# Side-chain substitutions in an antibody Fv modelled against a nuclease A inhibitor family protein

The starting design was an antibody Fv of 221 residues, modelled against a largely helical, lysine-rich surface of a nuclease A inhibitor family protein from Chroococcales. All structures and binding outcomes described here were computed rather than measured.

Target sequence: MILKVVKLDALGMNLTTSNPLVTKLSKASEGLVYISESDYPYEVIHWDNPNVPLTKDLIAQKANISEGTPCSEVAFDDFFNLDAPDPDWYGEEEKQEAAKQRNLMKIMKDHLTDLKVYRFGEVEIAIYIVGKAANGEIIGLKTTAIET

Starting design: VH: EVKLHQSGAELVNPGASVKISCKAPGYSITDGEMEWVKQRPGHGLEWIGEIYPLFDFINYNEKFKDKATFTADTSSNTAYMQLSSLTSDDSAVYYCAKGYDIYWGQGTTVTVSS VL: DIELTQSPSSMYASLGERVTITCKASQDVYDRLNWFQQKPGKSPKTLIYHADNLEDGVPSRFSGSGSGQDYSLIISSLEFEDMGIYYCLQDFDLLLTFGGGTKLELK

Structure prediction before any mutation:
Amino acid sequence: MILKVVKLDALGMNLTTSNPLVTKLSKASEGLVYISESDYPYEVIHWDNPNVPLTKDLIAQKANISEGTPCSEVAFDDFFNLDAPDPDWYGEEEKQEAAKQRNLMKIMKDHLTDLKVYRFGEVEIAIYIVGKAANGEIIGLKTTAIET
Amino acid sequence: EVKLHQSGAELVNPGASVKISCKAPGYSITDGEMEWVKQRPGHGLEWIGEIYPLFDFINYNEKFKDKATFTADTSSNTAYMQLSSLTSDDSAVYYCAKGYDIYWGQGTTVTVSS
Amino acid sequence: DIELTQSPSSMYASLGERVTITCKASQDVYDRLNWFQQKPGKSPKTLIYHADNLEDGVPSRFSGSGSGQDYSLIISSLEFEDMGIYYCLQDFDLLLTFGGGTKLELK
Repeated sequence: MILKVVKLDALGMNLTTSNPLVTKLSKASEGLVYISESDYPYEVIHWDNPNVPLTKDLIAQKANISEGTPCSEVAFDDFFNLDAPDPDWYGEEEKQEAAKQRNLMKIMKDHLTDLKVYRFGEVEIAIYIVGKAANGEIIGLKTTAIET
Repeated sequence: EVKLHQSGAELVNPGASVKISCKAPGYSITDGEMEWVKQRPGHGLEWIGEIYPLFDFINYNEKFKDKATFTADTSSNTAYMQLSSLTSDDSAVYYCAKGYDIYWGQGTTVTVSS
Repeated sequence: DIELTQSPSSMYASLGERVTITCKASQDVYDRLNWFQQKPGKSPKTLIYHADNLEDGVPSRFSGSGSGQDYSLIISSLEFEDMGIYYCLQDFDLLLTFGGGTKLELK
């Protein structure tokens, strides 16, 4: 059992996981969604790491994924489509959203290593985009895809 | 040539405040973060903190959290650092720096009179 | 905090000499290690970003190498204009940290 120190801000909110990178990712991902048949927001993942490599089994364990759930891995650059230019038809709103997506991806590449994207399940797919932070913790994003 | 343009030198009294500006010519300050750095005479470089103007994220070096305040005005493409409660230890050259490639401003000398 | 230890703290070298300045990080910084030159009375100038990428306009006699915790700045043939102080910086952690600097002087 790991004891956590509970800290409160001026409004009495819990500060026990006040990691600057977690805060930065949370703010950078606000309002963004992963687009599939149903759009889902991103949630920040913050887990300790027993100093072992990131693997699908480790992430499945941390995420409480049922044994036997199908899993596939996607390259981080492919998931975020890093090299695709903005389509010519993009208006101001689409350009701003694309810039936020690129900024989110840049933050993750700058401050995380061993970036992995794991997809768990079929039809309703849990997607985990995770890496290792400087302090050794597992940090990343979770979202959901619907694919029929 | 200078990639970031900072406001001019300041001579101020102890206990006063000063606000340093940093203007980016030709690119948006919303593209990534702006860094602030302190250099005292005969000392090395010391990171004060960063601001991400696009989503109003600020991260201060714990050493400076009660000394420095960052703001940005995206309409004028200018970042600001205010230093408060000035003492002689605050006499230094202050730099803004931008991005991965770290473009540096020309520096702003702050001298706190005795 | 990730500490950066530069070696040497100062050195003398002759024109045309190959110069190597090192920066050791207290942990792996995954190539997020940058090098700057500061001439007297001037602002720092970026030389190398992310371990080995030469900044535009920097002479090709400058190069960077290394990985993990151990990084080097190399001047293949020292020139008079290369005098100054050299700093490393890591930007892997959100808390950016600088090395202590290396003062380079001509013999």

Binder residues carry the prefix H: (heavy chain) or L: (light chain), and unprefixed residues belong to the target. Numbering runs sequentially along each chain and follows no antibody scheme.

The heavy chain met the lysines, with salt bridges from H:E33 to K106 and from H:E50 to K24. Nearby, the CDR-H2 rings H:Y52, H:F55 and H:F57 lay against the helices, and H:Y100 rested on K106. The light chain gathered around the end of one helix and the loop beyond it. There L:R32 hydrogen-bonded to the target backbone, L:Y30 touched T113, and L:F92 and L:L94 both packed against H111.

## Round 1: H:E50R

H:E50R appeared to impair predicted binding severely and was dropped. The CDR-H2 glutamate had formed a salt bridge with K24, whereas the arginine variant could not be placed reliably on the target. Reversing the charge probably turned attraction to this lysine into repulsion.

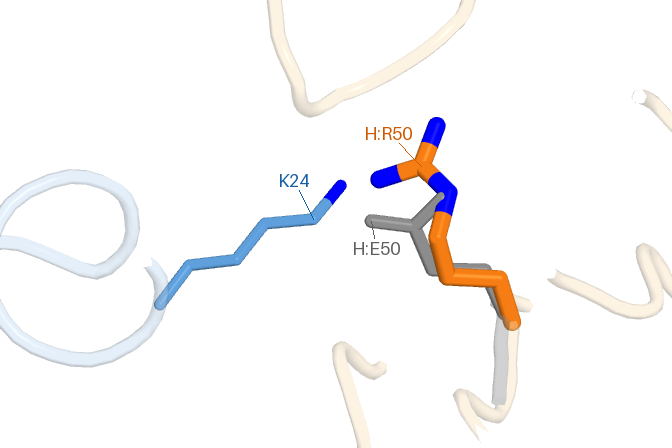
H:E50R is overlaid on the earlier pose beside target K24, with the old side chain gray, the new one orange and the target blue. Throughout, dashed lines are the polar contacts of just the one model drawn; a bond that most other predictions lack is treated as absent in the text.

## Round 2: L:R32V

With L:R32V, modelled binding became far worse, so the arginine stayed. From CDR-L1 it had hydrogen-bonded to the backbone of K109 and D110. Valine is short and has no side-chain donor, which may explain why no dependable pose emerged.

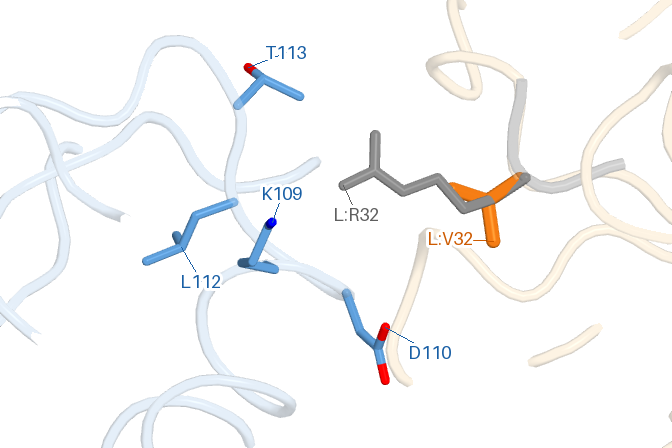
L:R32V is laid onto the earlier pose near target K109, D110, L112 and T113.

## Round 3: L:L94F

L:L94F greatly weakened predicted binding and was discarded. The CDR-L3 leucine had nestled against P20, L21 and H111, and with phenylalanine the binding mode became uncertain. Since both side chains are hydrophobic, the likely difficulty was the size or shape of the rigid ring.

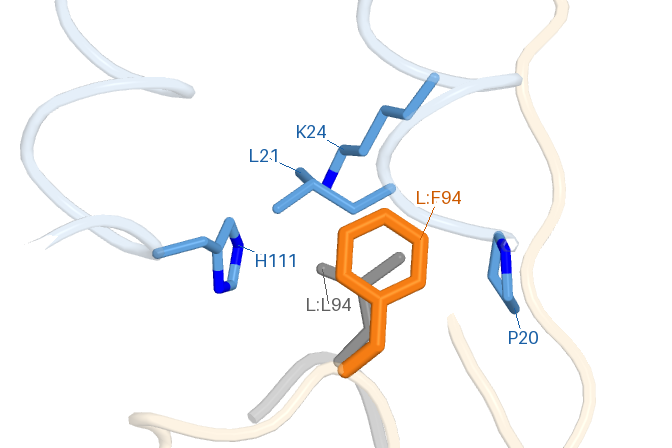
L:L94F is superimposed on the earlier pose among target P20, L21, K24 and H111.

## Round 4: L:R32D

The binder bearing L:R32D was predicted to hold the target far less well than the starting design, which remained the best design so far. No convincing pose was found. Aspartate cannot donate the hydrogen bonds that arginine made to K109 and D110, and its charge might repel D110. Neutral valine had also fared badly, so loss of the long donor was the simplest common explanation.

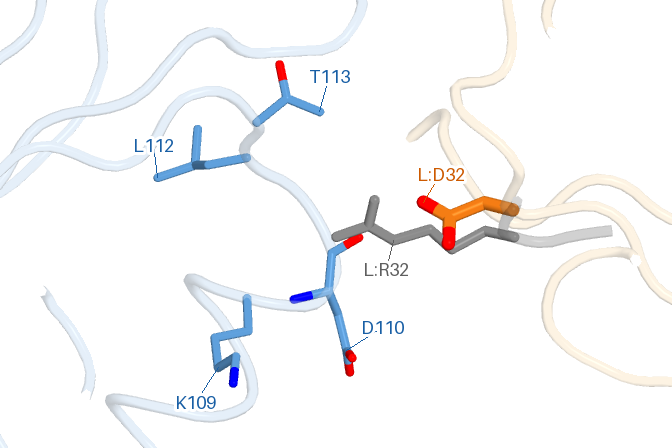
L:R32D is overlaid on the earlier pose with target K109, D110, L112 and T113.

## Round 5: H:Y100F/L:L94D

The calculations placed H:Y100F/L:L94D below the best design so far, and neither substitution was kept. The Fv adopted a different pose. H:F100 lay against I2 where the tyrosine had met K106, and L:D94 exchanged the leucine's packing on P20, L21 and H111 for packing and a salt bridge with K24. The new ion pair evidently did not make up for what was lost, although the two substitutions could not be judged separately.

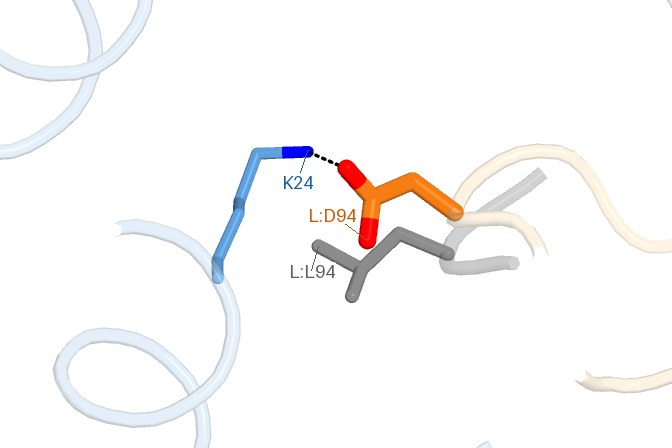
L:L94D is shown beside target K24, with the old binder laid onto the new pose.

## Round 6: H:Y52R/L:F92Y

H:Y52R/L:F92Y appeared to damage modelled binding badly and was set aside. H:Y52 had packed against K24 and I107, while L:F92 had covered H111, L112, T113, A133 and A134. The variant gave no trustworthy pose. Arginine may have been repelled by K24, or the added hydroxyl may have fitted poorly on the light-chain side; either could have been responsible.

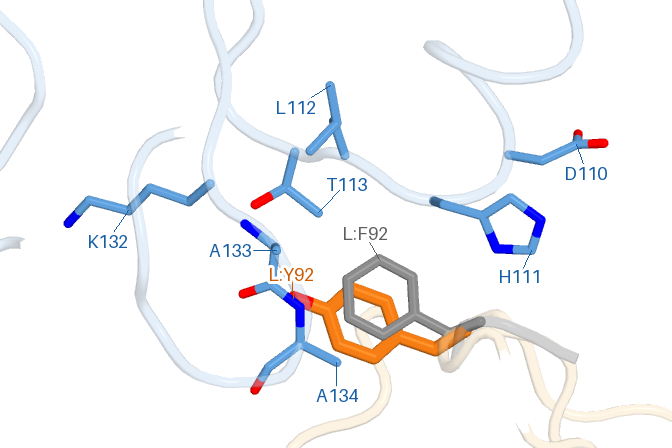
L:F92Y is laid onto the earlier pose near target D110 to T113 and K132 to A134.

## Round 7: L:Y30H

L:Y30H improved predicted binding and was carried forward. Histidine packed against T113 from CDR-L1, as tyrosine had. A smaller polar ring may have suited this target loop, but the contacts did not explain the gain.

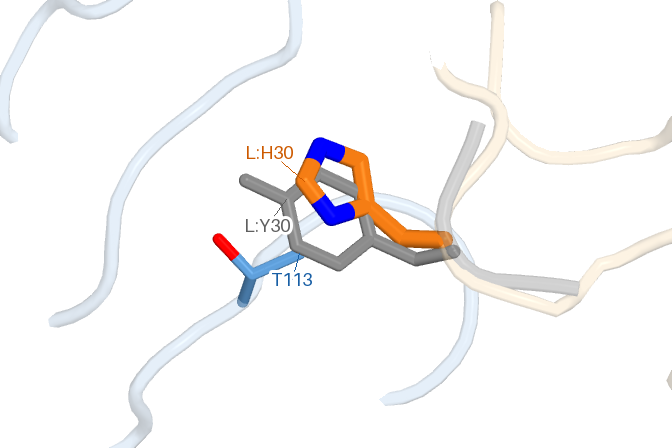
L:Y30H is shown next to target T113.

## Round 8: H:T30Y/H:E33Y

When it came to H:T30Y/H:E33Y, computed binding fell steeply, and the pair was rejected. In CDR-H1, H:T30 had only grazed N103, but H:E33 had formed a salt bridge with K106. The variant's position on the target was uncertain. Loss of that charge pair was a plausible cause, though crowding by either new ring could not be excluded.

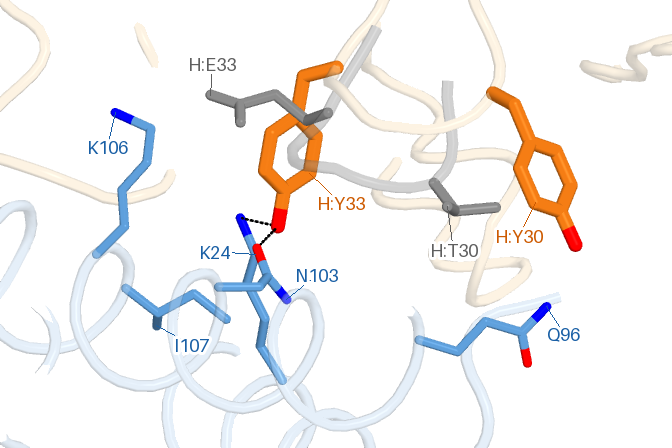
H:T30Y/H:E33Y is shown with target K24, Q96, N103, K106 and I107.

## Round 9: H:Y52W

H:Y52W strengthened predicted binding and joined L:Y30H in the best design so far. In the preceding model, tyrosine had packed against K24, N103 and I107 and hydrogen-bonded to K24. Tryptophan kept those packing partners without the hydrogen bond, and H:Y100 lost its packing on K106. The broader indole may have covered I107 and the hydrocarbon stem of K24 better, although no new partner accounted for the gain.

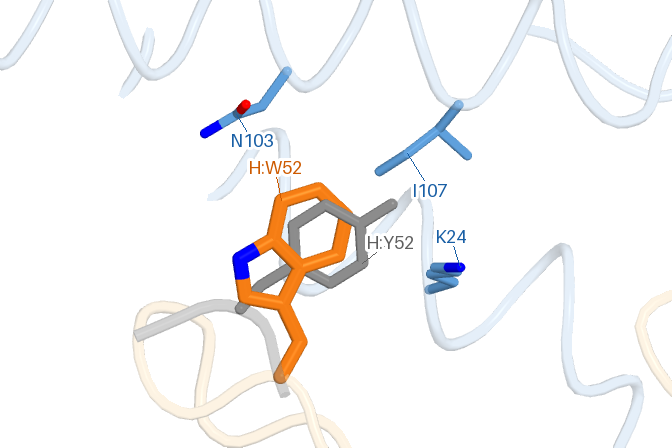
H:Y52W is shown among target K24, N103 and I107.

## Round 10: H:F55Y/L:D91N

The binder carrying H:F55Y/L:D91N was expected to bind better than the best design so far, and both substitutions were adopted. H:Y55 preserved the ring's packing on K27, A28 and N103, reached K100 as well, and added a hydrogen bond to N103. L:D91 had only brushed D110 and H111, whereas L:N91 made a backbone hydrogen bond to H111.

Nearby, L:H30 gained a hydrogen bond to T113, and L:R32 made bonds to the backbone of D110 and L112 that the preceding model lacked. Removing a negative charge near D110 may have let the light chain settle, but neither substitution could be credited alone.

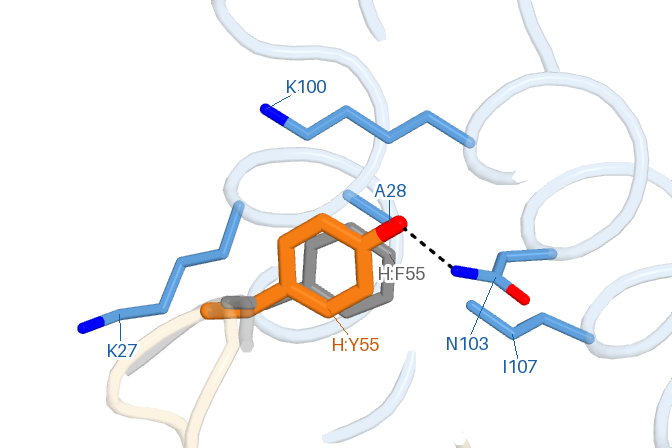
H:F55Y is shown with target K27, A28, K100, N103 and I107.

## Round 11: H:L54D

In the predictions, H:L54D came out about level with the best design so far, and leucine was retained. It had packed against K100, whereas aspartate found no lasting partner, and the backbone hydrogen bond from H:D56 to K27 also disappeared. These contacts seemed to contribute little, and placing an acid near a lysine did not guarantee a salt bridge.

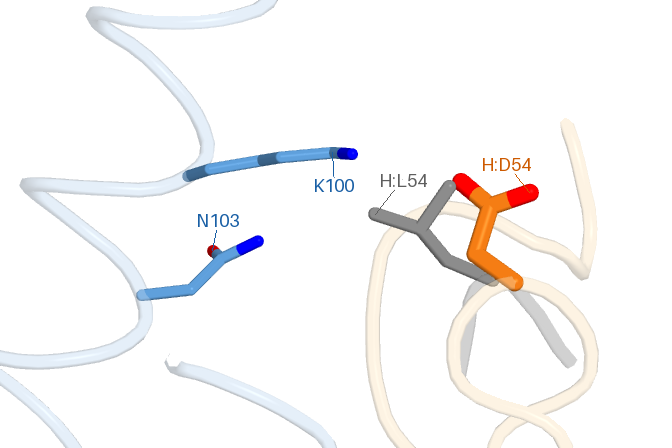
H:L54D is shown near target K100 and N103.

## Round 12: H:W52S

H:W52S appeared to have little effect on predicted binding and was not taken up. Serine gave up the packing on K24, N103 and I107 and merely skimmed K24. H:Y55 also lost its packing on K100, as did L:L94 on L21. The contacts did not explain this tolerance. Possibly the interactions gained in round 10 had made the large ring less important than when it was introduced.

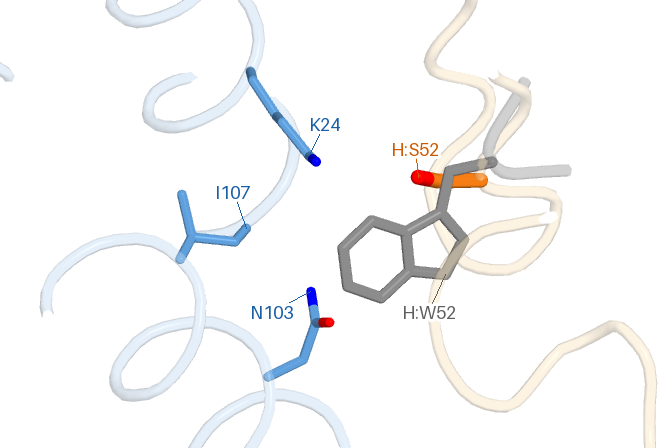
H:W52S is shown beside target K24, N103 and I107.

## Round 13: H:F57A/H:Y100F

With H:F57A/H:Y100F, modelled binding became much worse, and both substitutions were dropped. H:F57 had lain across T23, K24 and K27, while H:Y100 had only light contact with K106, D110 and H111. Neither replacement touched the target consistently. The contacts of H:Y55 with K100 and H:D56 with K27 were lost too, along with the hydrogen bond from L:H30 to T113. Removal of the well-packed H:F57 ring was the likelier cause, but it was not tested alone.

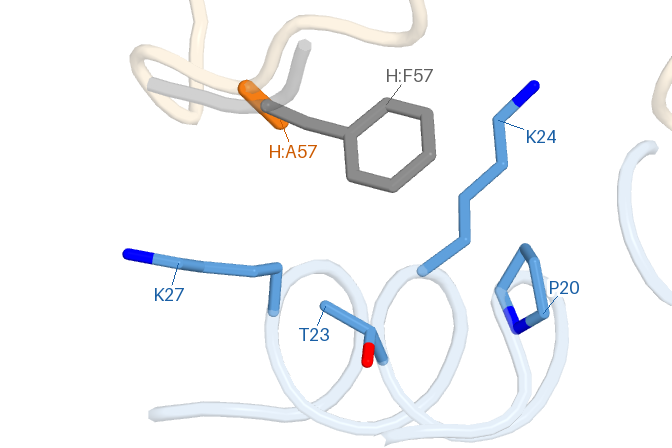
H:F57A is shown with target P20, T23, K24 and K27.

## Round 14: H:Y55K

H:Y55K weakened predicted binding, so tyrosine stayed. Lysine still packed against K27 but lost the ring's contacts with A28, K100 and N103, and it brought a positive charge close to K100. H:L54 parted from K100 and H:D56 lost its bond to K27. Repulsion and poorer coverage of the helices probably outweighed new packing by H:W52 on A28 and L:R32 on D110.

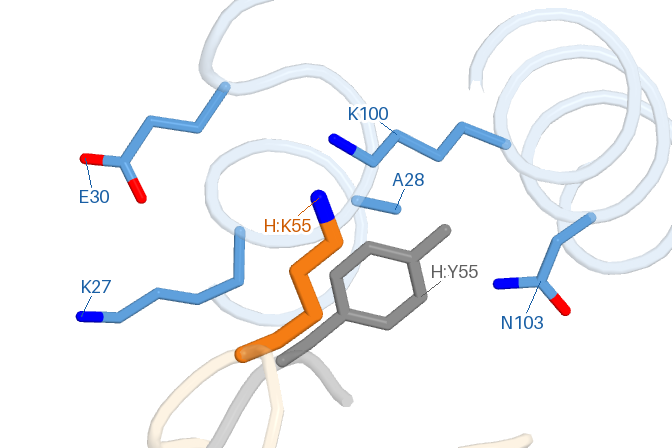
H:Y55K is shown among target K27, A28, E30, K100 and N103.

## Round 15: L:F92L

The binder bearing L:F92L was predicted to hold the target about as well as the best design so far, which kept its phenylalanine. Leucine preserved the backbone hydrogen bond to H111 and the packing on H111 and A134, but no longer covered L112, T113 or A133. L:H30 lost its hydrogen bond to T113, and L:L94 its packing on L21. A hydrophobic side chain that still reached H111 and A134 seemed sufficient.

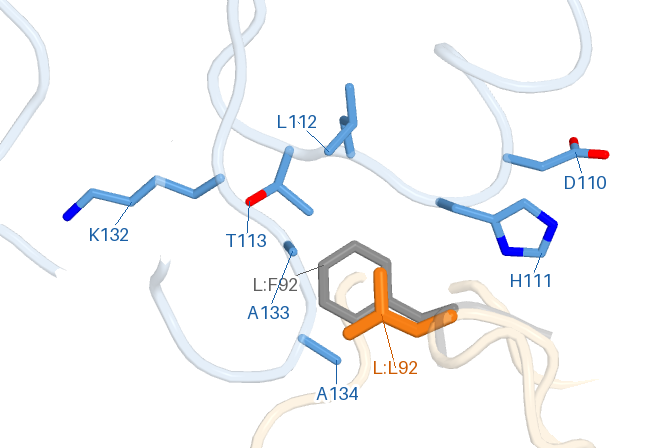
L:F92L is shown with target D110 to T113 and K132 to A134.

## Round 16: H:D56S

The calculations put H:D56S roughly level with the best design so far, and aspartate was kept. Both residues hydrogen-bonded to K27 through their own backbone, which probably explained why the side chain and its charge mattered so little.

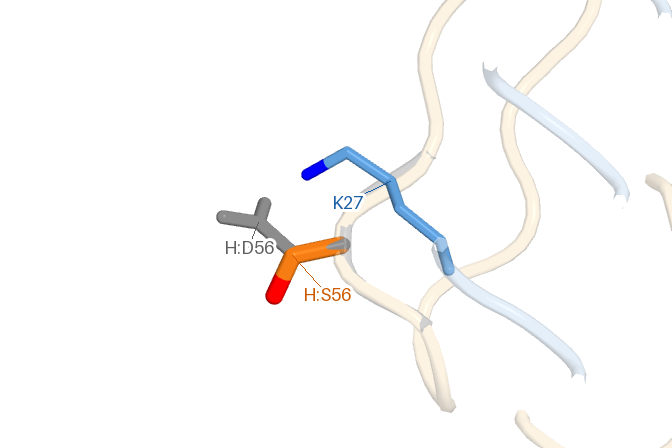
H:D56S is shown next to target K27.

## Round 17: H:N59M/L:F92V

H:N59M/L:F92V appeared to reduce predicted binding sharply and was rejected. H:N59 had scarcely reached P20, and methionine made no persistent contact. L:V92 retained the backbone hydrogen bond to H111 but none of the ring's packing. The pose shifted, and although L:H50 gained a hydrogen bond to D110, L:Q27 and L:D93 lost their contacts with A134 and L:H30 its bond to T113. Given the tolerance for leucine, the shorter, β-branched valine may have fallen short of this surface, though a contribution from methionine remained possible.

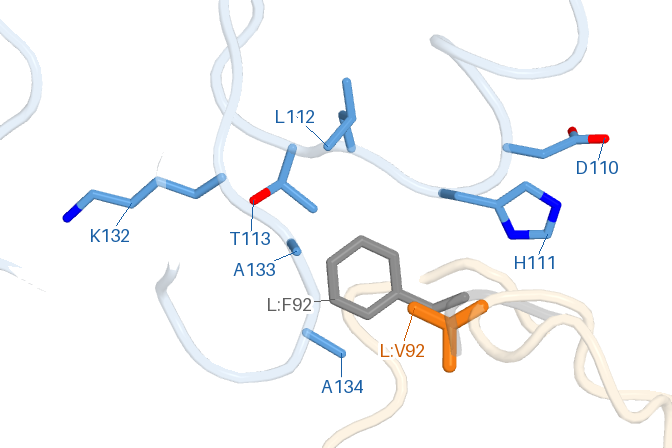
L:F92V is shown near target D110 to T113 and K132 to A134.

## The final design

The best design overall came from round 10 and carried H:Y52W/H:F55Y/L:Y30H/L:D91N. Its predicted binding was far better than that of the starting design, and its interface was modelled with confidence.

Final design: VH: EVKLHQSGAELVNPGASVKISCKAPGYSITDGEMEWVKQRPGHGLEWIGEIWPLYDFINYNEKFKDKATFTADTSSNTAYMQLSSLTSDDSAVYYCAKGYDIYWGQGTTVTVSS VL: DIELTQSPSSMYASLGERVTITCKASQDVHDRLNWFQQKPGKSPKTLIYHADNLEDGVPSRFSGSGSGQDYSLIISSLEFEDMGIYYCLQNFDLLLTFGGGTKLELK

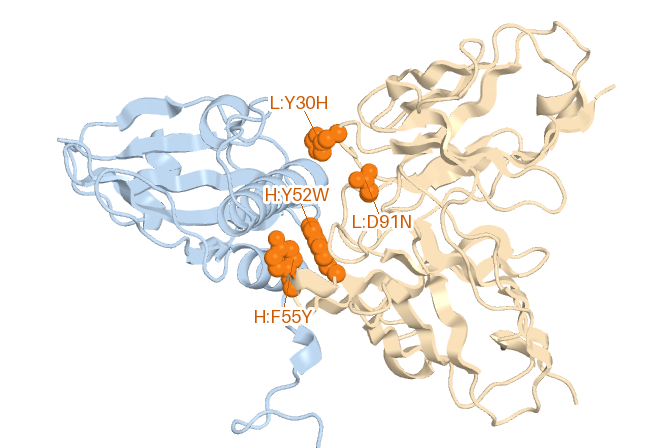
The whole final complex is shown with the target pale blue, the binder pale orange and the side chains that differ from the start as orange spheres.

## What the target wants from a binder

On the heavy chain, the predictions favored acids and aromatic rings facing the lysine-rich helices. In the final model H:E33 paired with K24 and K106, and H:E50 with K24. H:Y55 combined packing across the helices with a hydrogen bond to N103, while H:F57 covered T23, K24 and K27. Tryptophan was preferred to tyrosine at H:52, although serine was later tolerated. H:54 and H:56 also accepted change.

On the light chain, the models favored a long hydrogen-bond donor, L:R32, directed at the backbone of K109, D110 and L112. Around H111 they preferred hydrophobic side chains of suitable size: phenylalanine or leucine at L:92, and leucine at L:94. Histidine suited L:30, and neutral asparagine at L:91 was favored in combination with H:Y55.

The predictions argued against positive charge at H:50 or H:55, short side chains at L:32, and phenylalanine at L:94. Less directly, since the evidence came from paired substitutions, they also discouraged removing the acid at H:33, removing the ring at H:57, placing an acid at L:94, or shrinking L:92 to valine.